Tuning a nanobody against a Leptospiraceae cytochrome c domain

The target is a cytochrome c domain-containing protein from Leptospiraceae, possibly just one domain of it.

Target sequence: MKYLLAMPFVLLLSCTSAQVKTKDDARAAEIWLAACSFCHGVDGKPPAEWADKGMRKFGTFGMKMGFFFGGDKMRAGIARTIAEGKGTEMRPFKGHLTDAEIAALVRHIESL

Starting nanobody, numbered sequentially along the chain: EVQLVESGGGLVQAGGSLRLSCVASGIGADLNFVAWYRQPPGNERDWVATILDDRTLYADSVKGRFTVSRDNAKNTLYLQMNSLEPEDTATYYCWDIDRNIWGQGTLVTVSS

The two are predicted to dock like this:
Amino acid sequence: MKYLLAMPFVLLLSCTSAQVKTKDDARAAEIWLAACSFCHGVDGKPPAEWADKGMRKFGTFGMKMGFFFGGDKMRAGIARTIAEGKGTEMRPFKGHLTDAEIAALVRHIESL
Amino acid sequence: EVQLVESGGGLVQAGGSLRLSCVASGIGADLNFVAWYRQPPGNERDWVATILDDRTLYADSVKGRFTVSRDNAKNTLYLQMNSLEPEDTATYYCWDIDRNIWGQGTLVTVSS
Repeated sequence: MKYLLAMPFVLLLSCTSAQVKTKDDARAAEIWLAACSFCHGVDGKPPAEWADKGMRKFGTFGMKMGFFFGGDKMRAGIARTIAEGKGTEMRPFKGHLTDAEIAALVRHIESL
Repeated sequence: EVQLVESGGGLVQAGGSLRLSCVASGIGADLNFVAWYRQPPGNERDWVATILDDRTLYADSVKGRFTVSRDNAKNTLYLQMNSLEPEDTATYYCWDIDRNIWGQGTLVTVSS
């Protein structure tokens, strides 16, 4: 079944994608640690406090399917959430991060 | 244009305390989105703590021992480091994330 091949293929794609890093991608990894990981987890798996509040895990099969089927619509939705915030817990980052930095954070999330 | 200058590093014995300062200067300088990072000898930079507007965030390794604070009148970011351990030995950097500007670093050495 392609699922087993997809797991090795996904790892190969992740390795290939990691070979091409922009300046914004390196900065996004640092921003992720400094501003995002407290709630979302370094690896996209929220700490218990935030998981108990319903914070979504990243890097799940469901999210990978969301990126596969949603493509740029999903990426734009995540970028908008980063820029504008969500609810009272996810603050907006427009005014602090550029569009290029936000796009790089979306790529970081996709790579988790 | 905007510059960050760290100070307060030095040699301290395990169990001791230090307070680091990061002074921001230049037109447009502020401390609304800033972080402390550290680089242990021979290793990559690790995130330590972040101020984002009214929120403070800490890496697990320093929670309860380190406190970040800000004095906006002096454009100064502080890192109070208590209960220091040899593993805290590193060059400590402040990073203005909004402006993507790093300070030069200040060396902290914790001896046993």

All structures and binding effects here are computed, not measured.

Problem: What is the expected effect of the binder replacements A35I and L57F?

Solution: They are expected to weaken binding. In the framework-flanked CDR1 region, binder A35 has no steady target contact, while L57 in CDR2 rests against the target's A35 and F38. The mutant cannot be placed reliably on the target, and neither replacement can be blamed alone.

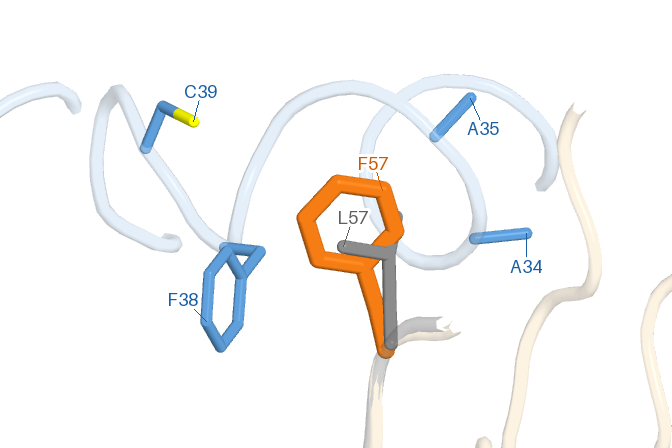
L57F laid onto the earlier pose near target A35 and F38, with the old side chain gray, the new one orange and target residues blue. Each close-up shows one of several predicted models, with close polar atoms joined by dashes; some don't hold up in repeat predictions, and the text doesn't count them.

Problem: Does F33L make the complex less stable?

Solution: Yes, predicted stability falls. The binder's F33, in CDR1, lies against target A35, F93, H96 and L97. With leucine, no convincing binding arrangement emerges, suggesting that this patch needs a broad, flat ring.

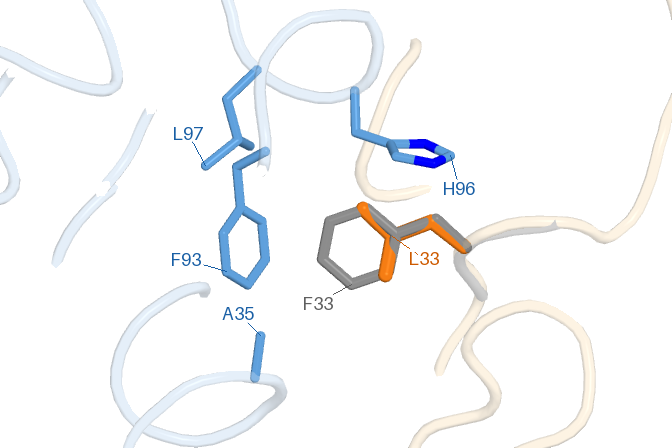
F33L laid onto the earlier pose near target A35, F93, H96 and L97.

Problem: True or false: L57H with D98K favors binding.

Solution: True, by a large predicted margin. Binder H57 keeps leucine's contact with target F38 but leaves target A35. In CDR3, D98 hydrogen-bonds to target H96; K98 still leans on H96 but reaches the backbone of G95, a suitable partner for lysine's amino group. The binder's framework also adds contacts, Y37 with target A34 and W47 with F38. The credit cannot be divided, and both replacements enter the running best.

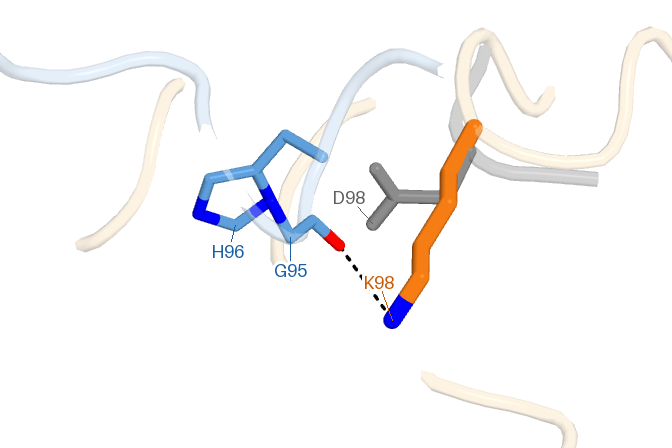
D98K beside target G95 and H96.

Problem: How is L52W expected to affect binding?

Solution: It should enhance binding, by this prediction. In CDR2, L52 touches target R91 and F93. Tryptophan keeps both, extends to H96 and adds a backbone hydrogen bond with R91, its wide ring apparently suiting this loop. Binder R55 also engages R91 and the backbone of target T88 and E89. Binder D53 loses its salt bridge to R91, and F33 leaves target L97. W52 joins the running best.

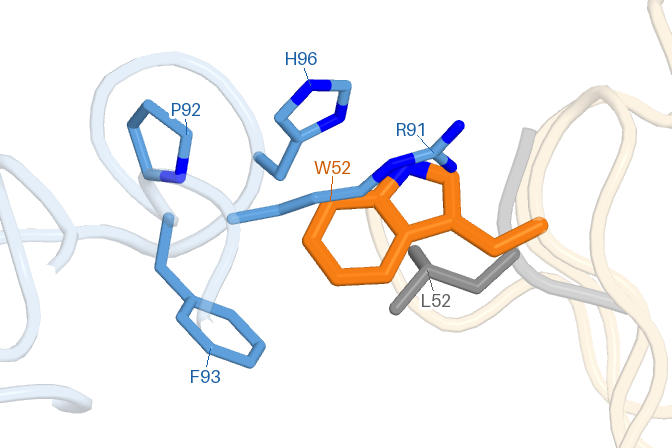
L52W among target R91, P92, F93 and H96.

Problem: Does T50S destabilize the association?

Solution: Yes, the modelled association is much less stable. Serine preserves this CDR2 residue's hydrogen bond to the backbone of target A34. However, binder W52 loses its hold on R91 and takes over F33's contact with target A35. Threonine's methyl group may help keep these rings in position.

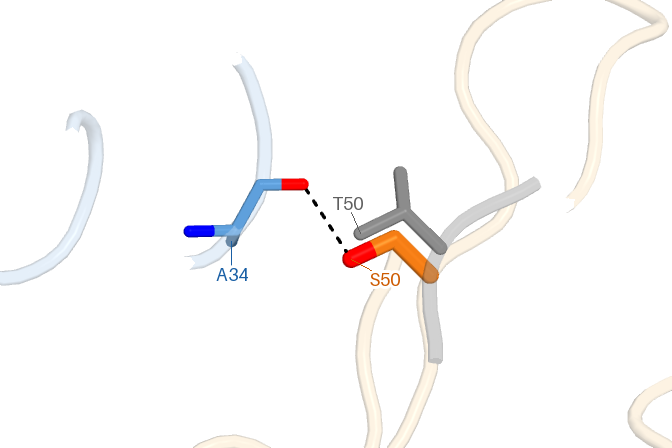
T50S next to target A34.

Problem: True or false: F33Y with D53L improves on the running best.

Solution: False; predicted binding is far weaker. Binder Y33 hydrogen-bonds to target H96 but gives up phenylalanine's contact with target A35. In CDR2, L53 lies against target R91, which D53 only grazes. Meanwhile binder W52 loses R91 and H96, which may outweigh the new contacts. Either replacement could be responsible.

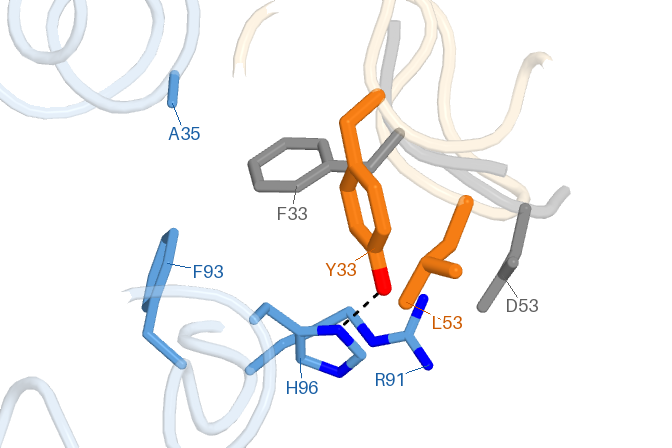
F33Y and D53L with target A35, R91, F93 and H96.

Problem: What should we expect from T50L?

Solution: A large drop in predicted binding. Leucine has no hydroxyl to offer the backbone of target A34, and the mutant finds no dependable fit. Together with the serine result, this suggests that both threonine's hydroxyl and its compact, branched shape matter.

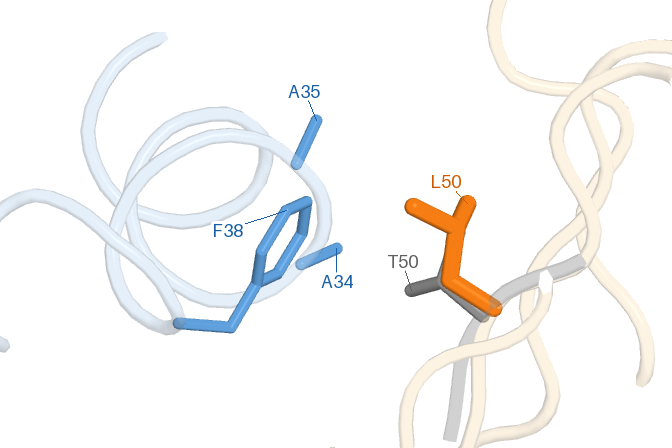
T50L near target A34, A35 and F38.

Problem: Is the complex less stable with F33R?

Solution: Yes, much less so in the prediction. Binder F33 sits against target A35 and H96, whereas the arginine mutant has no credible placement. A flexible, charged chain is probably a poor substitute for a ring on this partly nonpolar surface.

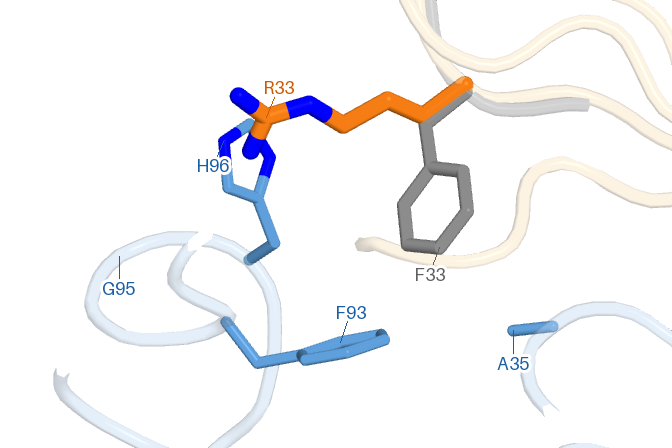
F33R laid onto the earlier pose near target A35, F93, G95 and H96.

Problem: True or false: W52Y favors binding over the running best.

Solution: False; it is predicted to disfavor binding. Tyrosine retains the backbone hydrogen bond with target R91 and the packing against R91, F93 and H96. It even adds a hydrogen bond to the backbone of P92. The contacts do not explain the decline, though the smaller ring may cover less surface.

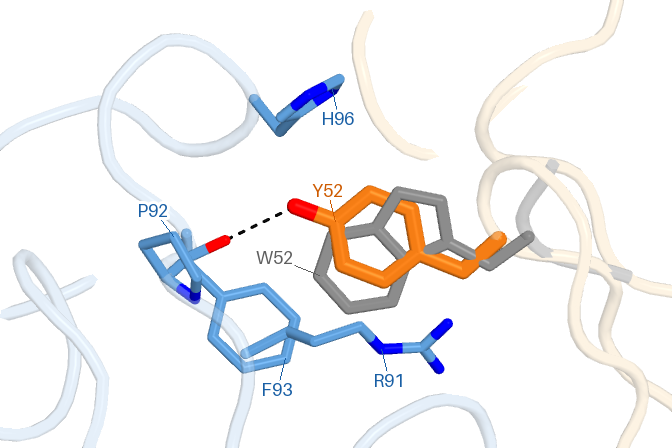
W52Y among target R91, P92, F93 and H96.

Problem: What is the expected effect of N100I?

Solution: It is expected to diminish binding sharply. In CDR3, N100 lies along target R27 and hydrogen-bonds to it. Isoleucine's side chain cannot form such a bond, which may be why the mutant lacks a convincing binding mode.

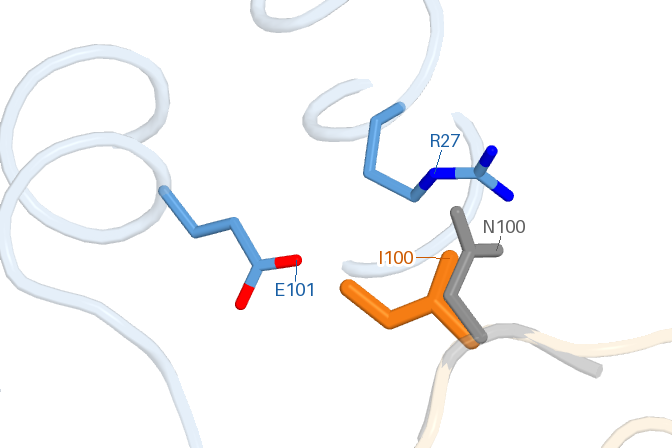
N100I laid onto the earlier pose near target R27 and E101.

Problem: Does H57F make the association less stable?

Solution: Yes, computed stability falls steeply. Both rings contact target F38, but with phenylalanine, binder W52 loses its backbone hydrogen bond with R91 and its contact with H96. The larger, less polar ring may shift how CDR2 sits.

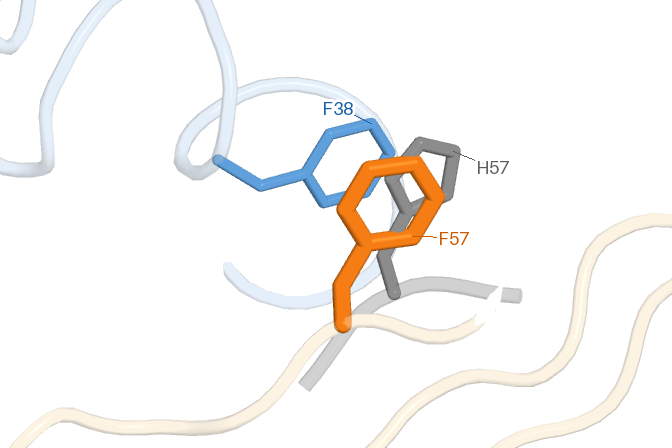
H57F beside target F38.

Problem: True or false: W52Q helps binding.

Solution: False; it is predicted to hurt binding badly. Glutamine keeps only the contact with target H96, losing R91 and F93. A slender polar chain seems unable to span this loop as tryptophan does.

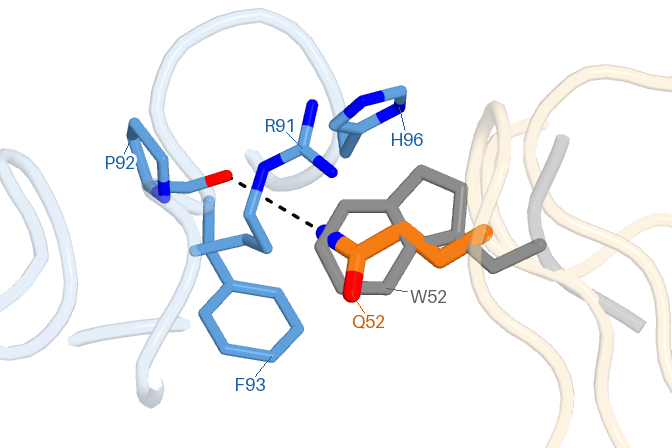
W52Q among target R91, P92, F93 and H96.

Problem: What is W95S expected to do to binding?

Solution: It is expected to strengthen it. In CDR3, W95 presses against target E30 and I31, while serine makes no lasting target contact. The contacts alone do not explain the gain, but the bulky ring may crowd this helix. S95 is carried into the running best.

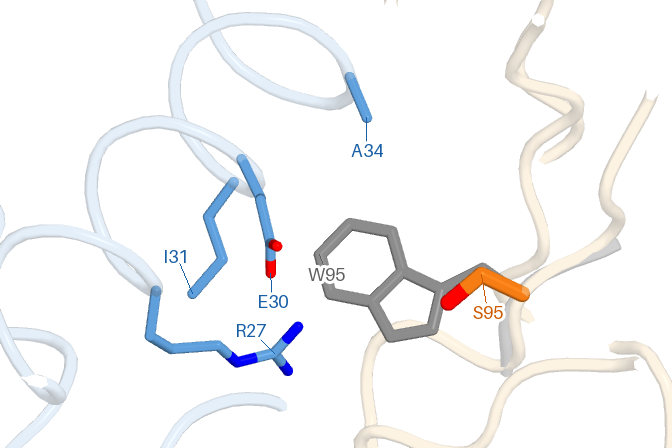
W95S facing target R27, E30, I31 and A34.

Problem: Does W52T destabilize the complex?

Solution: Yes, the predicted loss is large. Threonine merely brushes target R91 and reaches neither F93 nor H96, so it is probably too short. Binder R55 also loses its hydrogen bond to the backbone of target E89.

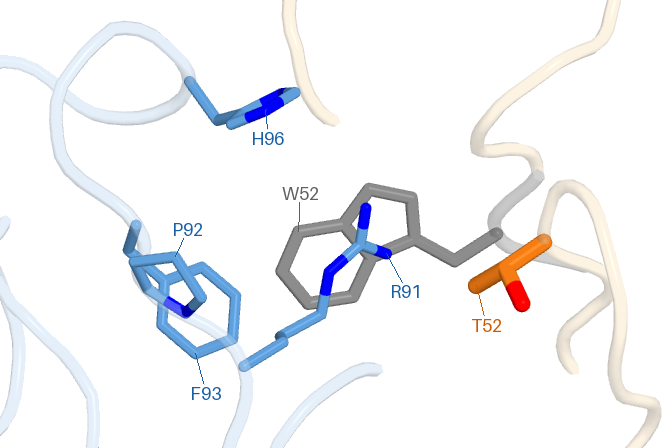
W52T among target R91, P92, F93 and H96.

Problem: True or false: N100F favors binding relative to the running best.

Solution: False; modelled binding is much weaker, with no reliable arrangement of the two proteins. An aromatic ring can stack against arginine, but like isoleucine it cannot reproduce asparagine's hydrogen bond to target R27. This position appears to want a small polar group.

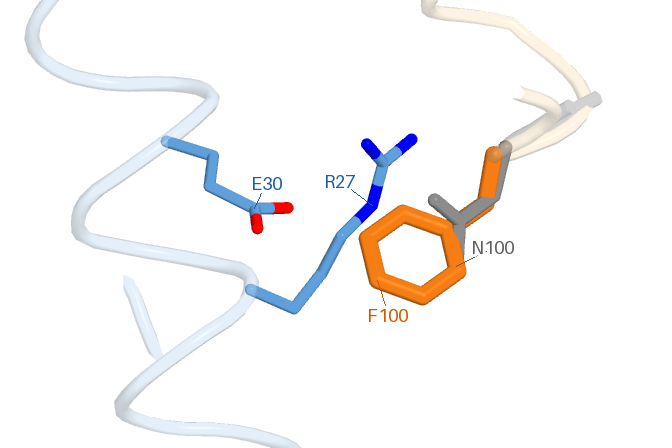
N100F laid onto the earlier pose near target R27 and E30.

Problem: What is the expected effect of H57V with I97V?

Solution: Binding is expected to fall substantially. Binder V57 still touches target F38, and V97 in CDR3 keeps isoleucine's backbone hydrogen bond with R27. Binder R55 loses its bond to the backbone of E89. Smaller side chains may fit less snugly, but their separate effects are unknown.

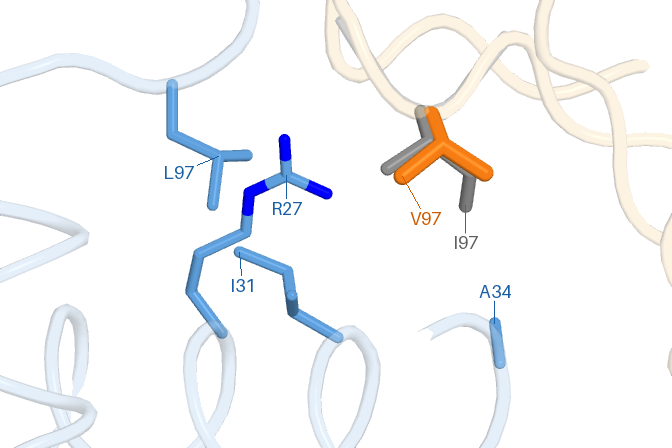
I97V near target R27, I31, A34 and L97.

Problem: With S95 in the binder, does F33R make the complex less stable?

Solution: Yes, it is again predicted to be far less stable. Here binder F33 contacts target A35, F93 and H96, and arginine once more leaves no trustworthy fit. Making room at position 95 does not appear to ease the need for this ring.

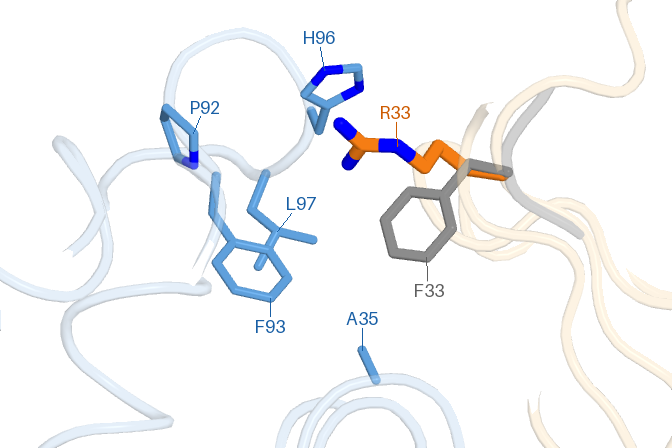
F33R laid onto the earlier pose near target A35, F93, H96 and L97.

The best design overall carries L52W, L57H, W95S and D98K, and is predicted to bind far better than the starting nanobody.

Final sequence: EVQLVESGGGLVQAGGSLRLSCVASGIGADLNFVAWYRQPPGNERDWVATIWDDRTHYADSVKGRFTVSRDNAKNTLYLQMNSLEPEDTATYYCSDIKRNIWGQGTLVTVSS

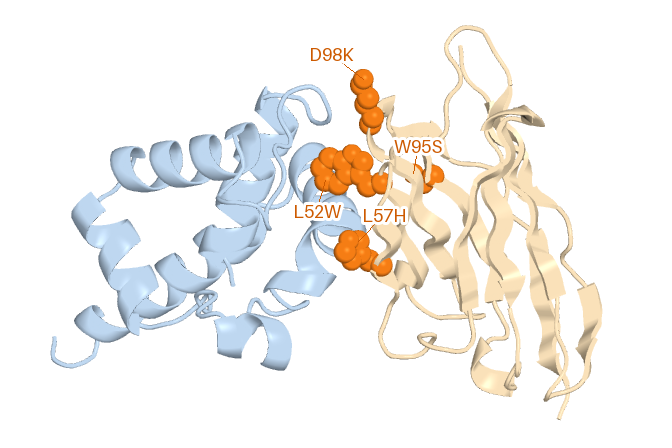
The final complex, with the target pale blue, the binder pale orange and the side chains that differ from the start as orange spheres.

The predictions favor aromatic rings against the target's R91–H96 loop. Binder F33 bridges target A35, F93 and H96, while W52 covers R91, F93 and H96. Around them, binder D54 forms a salt bridge with R91, R55 bonds to the E89 backbone despite lying near R91's like charge, and K98 reaches the G95 backbone, although lysine was only tested alongside H57.

Along the target's R27–F38 stretch, the predictions favor modest, polar side chains: threonine at binder position 50 for the A34 backbone, histidine at 57 against F38, asparagine at 100 for R27, and serine over tryptophan at 95. The binder's I97 backbone and framework residues Y37, W47 and W102 complete this side.

They argue against leucine or arginine at binder position 33, anything tried that is smaller than tryptophan at 52, serine or leucine at 50, phenylalanine at 57, and nonpolar replacements at 100. Keeping or adding a hydrogen bond is not enough by itself, since several mutants do so and are still predicted to bind less well.